Scientist: The surface this nanobody covers, on a Streptomycetaceae sporulation protein, combines helices, a neighboring loop and the amino terminus.

The target sequence is: MKRGTAAYEAAQEAMAEILLERARNGDRPIQYGELSKLLEEQGHNVPAHSVEMDLLLADVSRQESPDRKKAMLSAMVVFKDPNKREPGAGFYRLAREEFARKGDNMTIWGKEMERLARDYRQG

The starting nanobody is: QVQLQESGGGLVQAGGSLRLSCAASGRTFRLYAMGWFRQAPGKEREFVATIRRSDGSTYYTDSVKGRFTISRDNAKNTVYLQMNSLKPDDTAVYYCAASDVFSEYVYAELAYNYWGQGTQVTVSS

The predicted pose of the binder on its target:
Amino acid sequence: MKRGTAAYEAAQEAMAEILLERARNGDRPIQYGELSKLLEEQGHNVPAHSVEMDLLLADVSRQESPDRKKAMLSAMVVFKDPNKREPGAGFYRLAREEFARKGDNMTIWGKEMERLARDYRQG
Amino acid sequence: QVQLQESGGGLVQAGGSLRLSCAASGRTFRLYAMGWFRQAPGKEREFVATIRRSDGSTYYTDSVKGRFTISRDNAKNTVYLQMNSLKPDDTAVYYCAASDVFSEYVYAELAYNYWGQGTQVTVSS
Repeated sequence: MKRGTAAYEAAQEAMAEILLERARNGDRPIQYGELSKLLEEQGHNVPAHSVEMDLLLADVSRQESPDRKKAMLSAMVVFKDPNKREPGAGFYRLAREEFARKGDNMTIWGKEMERLARDYRQG
Repeated sequence: QVQLQESGGGLVQAGGSLRLSCAASGRTFRLYAMGWFRQAPGKEREFVATIRRSDGSTYYTDSVKGRFTISRDNAKNTVYLQMNSLKPDDTAVYYCAASDVFSEYVYAELAYNYWGQGTQVTVSS
């Protein structure tokens, strides 16, 4: 699916809803494969290791933080591997380059998880 | 957002050389990668070369390796494609493309969300 198409926009909306609900509930981060499966169950073909997943995660974080001050929802999406249970390289690039986050990867991710609680946690 | 303008296309004899330029304007600090695609008559658009902003790494399709060189001038936000040893099969419209998202799939057309209008390259025998 191409950016700017109805199919892409529908997948983007579905992903945003999944991640917003988890952030609001204070749920654990979701794995790429789990997110891919949930999207597929809603009729969106977004493979866990794909250009579509990379594009959607960036666009969801941008959509929910137009001024780049709110938490990046893509911080909620992590690898399955227990030795690498963190977001992918694309998250850290977006965080540094567009969201002006500072520090090493673990500092950026840890602070972003705090921002998720500040900005989205309900109750 | 980002506007891309190609230049440098034209007619060249087989064995000759040509340099394409692509100037980016707008919010270029958000670009992760810039690259070149080409579309020959009756064929699908295909990946030619890309260069990543972060580390300057380059990637080429096999048919151009050793003949084409992609490079960039960060001060001018311009990417170049030096095309040497041109063959009639290189005849195509060449498109500059840019991505504002990190992806390891730099060969995929879908990774690029900004496109120029293209410049014609014609290689005569």

Colleague: Numbering runs sequentially along each chain, without an antibody scheme. Every structure and outcome here is computed, with no measured affinity behind it.

Scientist: Is the effect of Phe29 to Ser, Tyr105 to His and Ala108 to Glu positive, negative or null?

Colleague: Positive for predicted affinity, so this becomes the working design. In CDR3, His105 still lies against target Ser50 and Val51 but loses tyrosine's hydrogen bond to the His49 backbone, while Glu108 begins to brush Val51. In CDR1, Ser29 gives up a faint contact with target Glu97. No single replacement can take the credit.

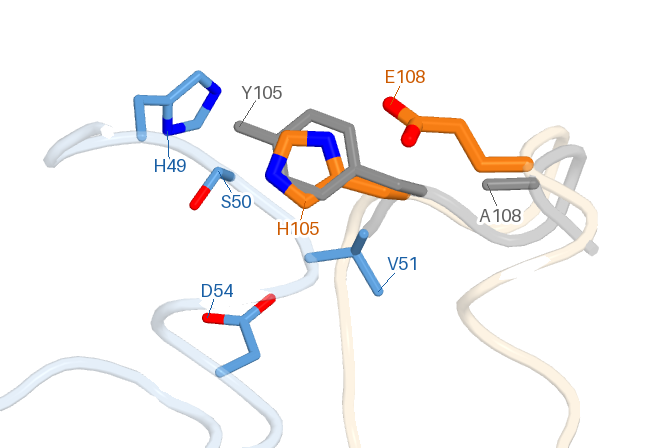
Tyr105 to His and Ala108 to Glu near target His49, Ser50, Val51 and Asp54, with old side chains gray, new ones orange and target residues blue. These views use one predicted model apiece and draw its polar contacts as dashes; the discussion ignores those that don't recur across predictions.

Scientist: Do Arg30 to Gly, Ser54 to Arg and Asp100 to Gln improve or spoil binding?

Colleague: They spoil it badly in the prediction, leaving no reliable placement for the nanobody. Its Asp100 forms salt bridges with target Arg3 and Arg62, which neutral glutamine cannot do. The new CDR2 arginine also starts near target Arg93, so repulsion may contribute.

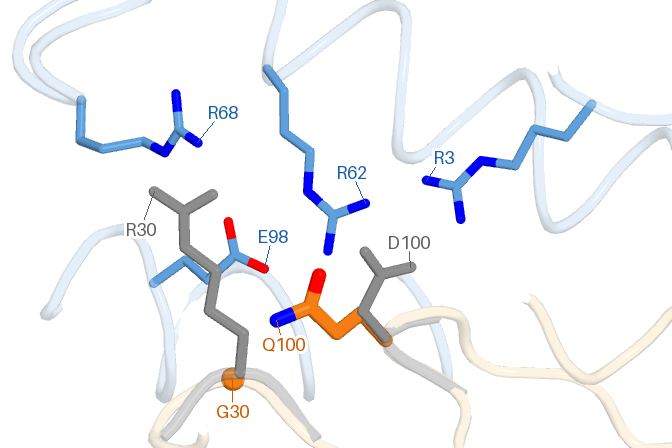
Asp100 to Gln and Arg30 to Gly, overlaid on the earlier pose, with target Arg3, Arg62, Arg68 and Glu98.

Scientist: Would Val101 to Thr, Phe102 to Ile and Ser103 to His hurt the grip?

Colleague: Yes, predicted binding falls sharply, and the docking is again uncertain. Binder Val101 normally rests on target Asp54, Leu55 and Ala58, Phe102 covers Ala89, Gly90 and Arg93, and Ser103 hydrogen bonds to Asp54. Added polarity, a lost ring or histidine's bulk could each upset that fit.

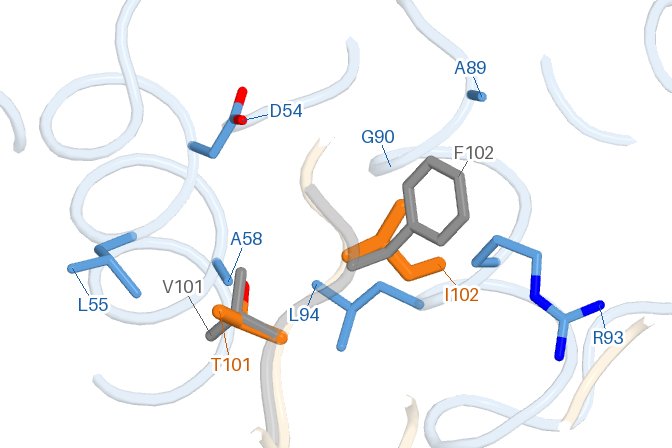
Phe102 to Ile and Val101 to Thr, overlaid on the earlier pose, with target Asp54, Leu55, Ala58, Gly90 and Arg93.

Scientist: Would Asp100 to Glu alone make the binder worse or better?

Colleague: Much worse, by prediction, with no trustworthy bound arrangement. Glutamate keeps the charge but adds a methylene, so the salt bridges to target Arg3 and Arg62 probably depend on aspartate's shorter reach.

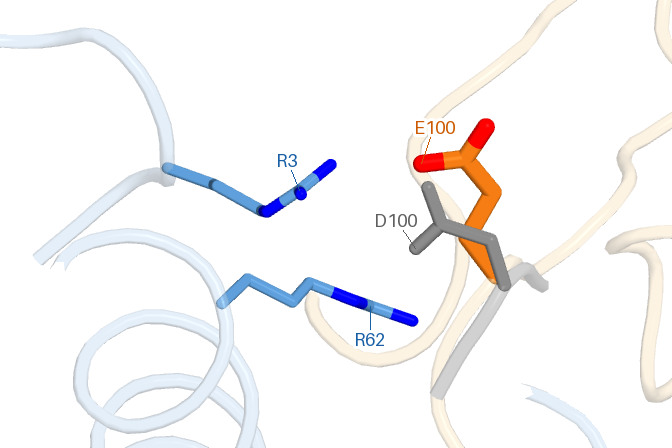
Asp100 to Glu with target Arg3 and Arg62.

Scientist: What do you expect Asn113 to Ala to do to binding strength?

Colleague: Probably strengthen it, and the working design adopts it. Asparagine at this CDR3 position leans on target Arg3, whereas alanine only grazes it. A smaller side chain may give Arg3 room, though the contacts do not establish that.

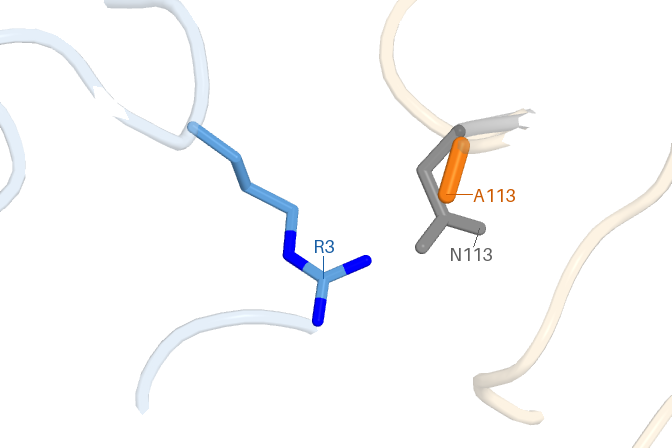
Asn113 to Ala beside target Arg3.

Scientist: Which way do Leu31 to Ile and Ser103 to Thr move affinity?

Colleague: Upward in the prediction, and both carry forward. Binder residue 31 has no lasting target contact either way. Thr103 keeps serine's hydrogen bond and packing with target Asp54 while adding a methyl group. Elsewhere, binder Arg30 gains packing with Arg62, Tyr32 a hydrogen bond to Glu98, and Ser54 packing with Arg93. The loops may settle more snugly, through either replacement or both.

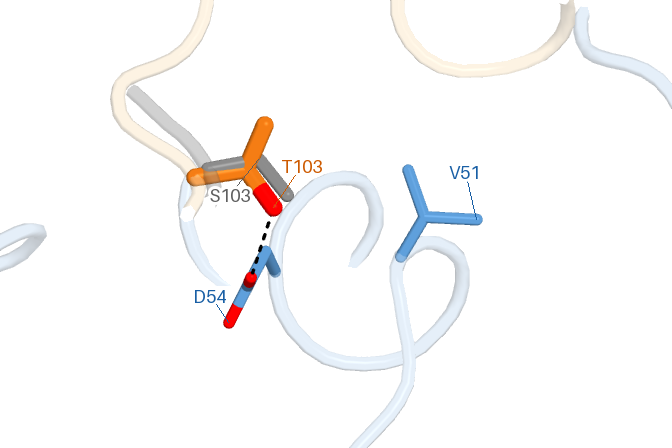
Ser103 to Thr with target Val51 and Asp54.

Scientist: Do Phe102 to Val, Leu110 to Met and Ala113 to Arg tend to help or harm binding?

Colleague: They are predicted to harm it greatly. Val102 no longer reaches target Ala89, and binder Ser54 leaves Arg93. Met110 trades target Lys2 for Met1 and Tyr8. Arg113 gains a salt bridge to target Asp59 but sits near the positive Arg3 and Arg62. Repulsion and the missing ring plausibly outweigh the new contacts.

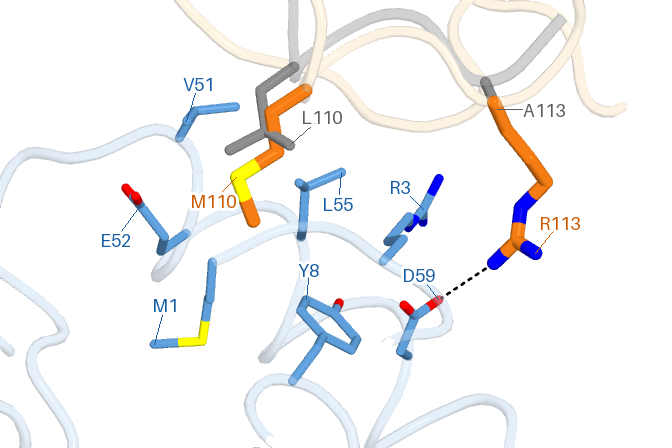
Leu110 to Met and Ala113 to Arg with target Met1, Arg3, Tyr8, Val51, Glu52, Leu55 and Asp59.

Scientist: Would Arg52 to Trp with Tyr107 to Pro loosen the hold?

Colleague: Yes, predicted binding weakens. Neither position, in CDR2 and CDR3 respectively, steadily touches the target before or after. However, binder Arg30 loses its packing on Arg62, and Ser54 exchanges packing on Arg93 for a hydrogen bond, suggesting an indirect effect through loop shape.

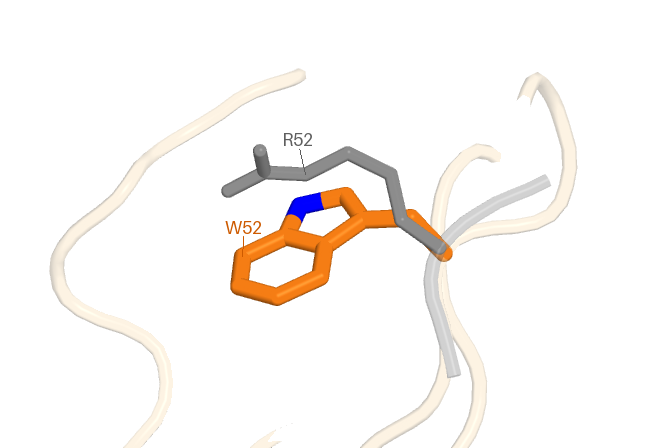
Arg52 to Trp, with no target residue close enough to draw.

Scientist: Is the binder worse or better with Tyr32 to Lys, Arg53 to Glu and Leu110 to Asp?

Colleague: Far worse, according to the prediction. Lys32 gains a salt bridge to target Glu97 but loses tyrosine's packing and its hydrogen bond to Glu98. Glu53 loses a marginal contact with Glu97. Asp110 abandons leucine's packing on target Lys2, Val51, Glu52 and Leu55 and puts negative charge near Glu52, a likely mismatch for this partly hydrophobic patch.

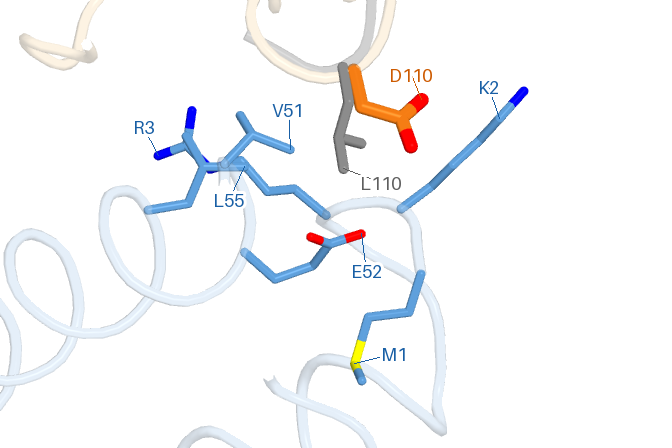
Leu110 to Asp with target Met1, Lys2, Arg3, Val51, Glu52 and Leu55.

Scientist: What would you expect from Arg30 to Asp with Asp100 to Gln?

Colleague: Probably much weaker binding. Asp30 turns a salt bridge with target Glu98 into a meeting of like charges. Gln100 touches target Arg3 and keeps the backbone hydrogen bond to Arg62, but both salt bridges disappear. Either loss could account for the drop.

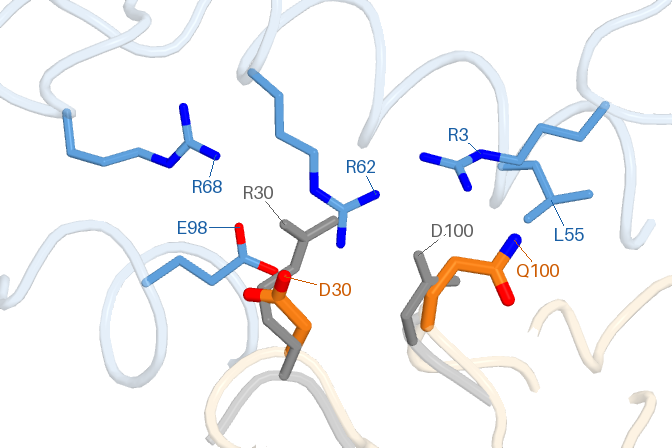
Asp100 to Gln and Arg30 to Asp with target Arg3, Leu55, Arg62, Arg68 and Glu98.

Scientist: Is the effect of Ser57 to Asn with Tyr107 to Pro positive, negative or null?

Colleague: Strongly negative for predicted affinity. Position 57 in CDR2 has no persistent target contact with either side chain, nor does 107. Binder Arg30 again slips off target Arg62, but that hardly explains so large a decline.

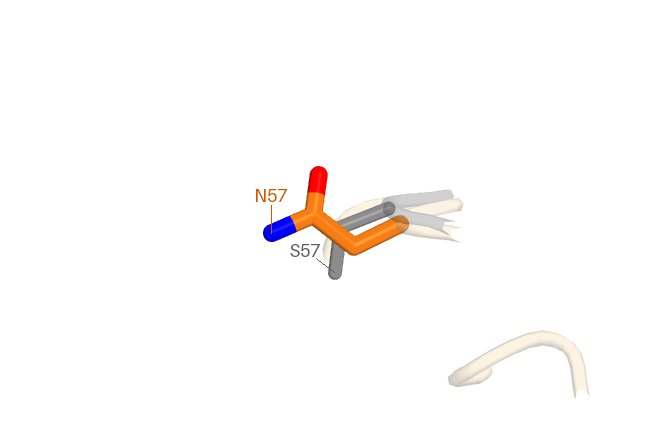
Ser57 to Asn, with no target residue close enough to draw.

Scientist: Do Arg30 to Lys, Tyr32 to Phe and His105 to Tyr improve or spoil binding?

Colleague: They tend to spoil it in the model. Lys30 stays positive yet loses the salt bridge to target Glu98. Phe32, lacking a hydroxyl, loses the hydrogen bond to Glu98, along with packing on Arg93. Tyr105 regains target His49, moving its hydrogen bond there from the Ser50 backbone. Losing both links to Glu98 is a plausible cause, though untested separately.

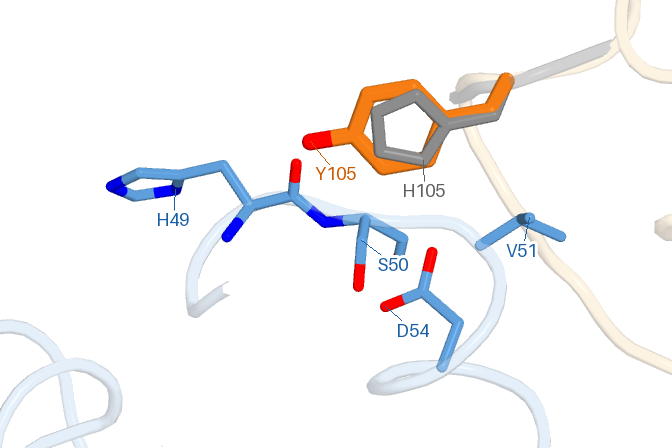
His105 to Tyr with target His49, Ser50, Val51 and Asp54.

Scientist: Would Tyr107 to Pro by itself hurt the grip?

Colleague: Yes, the predicted loss is large. Neither side chain holds steady contact with the target, though binder Arg30 loses its packing on Arg62. Proline restricts the backbone and removes an aromatic ring, so it may distort CDR3. That fits all three variants carrying it, without explaining why the loss is smaller alongside Trp52.

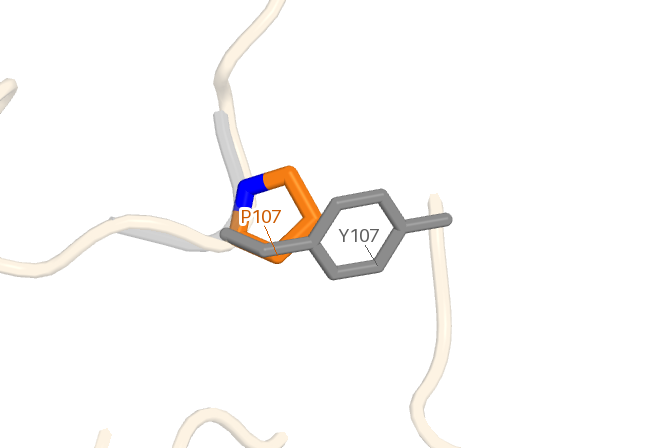
Tyr107 to Pro, with no target residue close enough to draw.

Scientist: And would Arg52 to Trp alone make things worse or better?

Colleague: Worse, by prediction. The tryptophan just skims target Arg93, and binder Ser54 switches from packing on that residue to hydrogen bonding. Binder Tyr32 gains packing on Glu98, but Arg30 loses its salt bridge there. The bulky ring may shift the neighboring loops.

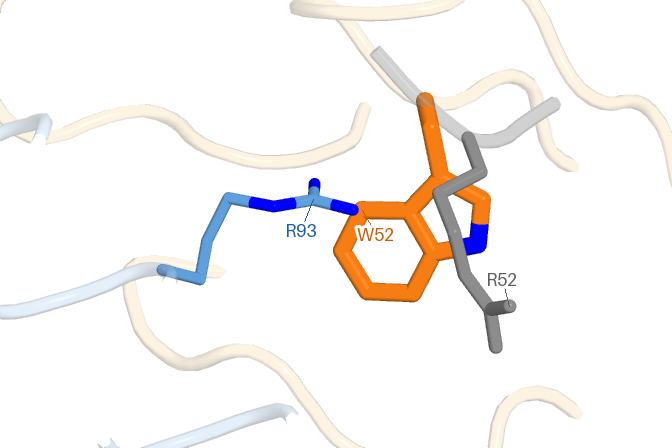
Arg52 to Trp beside target Arg93.

Scientist: What should Val101 to Arg, Phe102 to Leu and Glu104 to Arg do to binding?

Colleague: Probably weaken it severely, and no dependable complex emerges. Arginine puts a long, charged group where valine fits against target Leu55 and Ala58, leucine removes the ring over Gly90, and binder position 104, which only skirts target Asp54, reverses charge. Their separate costs are unknown.

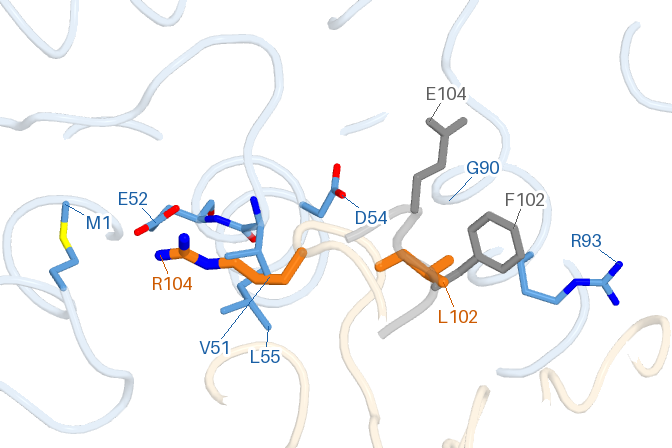
Phe102 to Leu and Glu104 to Arg, overlaid on the earlier pose, with target Val51, Asp54, Leu55, Gly90 and Arg93.

Scientist: Which design comes out best overall?

Colleague: The working design with Ser29, Ile31, Thr103, His105, Glu108 and Ala113. It is predicted to bind far better than the start, with a confidently modelled interface.

Its sequence is: QVQLQESGGGLVQAGGSLRLSCAASGRTSRIYAMGWFRQAPGKEREFVATIRRSDGSTYYTDSVKGRFTISRDNAKNTVYLQMNSLKPDDTAVYYCAASDVFTEHVYEELAYAYWGQGTQVTVSS

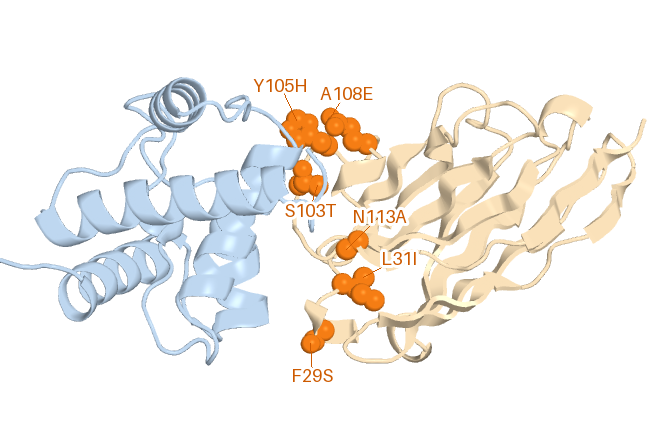
The final complex, with the target pale blue, the binder pale orange and side chains that differ from the start as orange spheres.

Scientist: So what does this target want from a binder?

Colleague: The predictions favor an interface carried mainly by CDR3. That means aspartate at 100 between target Arg3 and Arg62, compact valine at 101, a phenyl ring at 102 and leucine at 110 against Val51 and Leu55. A small hydroxyl-bearing residue at 103 pairs with target Asp54, His105 and Glu108 cover Val51, and alanine suits 113. In CDR1, Arg30 and Tyr32 hold target Glu98, while Ser54 in CDR2 rests on Arg93. Many of these preferences come from grouped replacements and remain tentative.

The clearest things to avoid, each tested alone, are glutamate at 100, proline at 107 and tryptophan at 52. The predictions also argue against charge at 101 or 110, an acid at 30 and arginine at 113.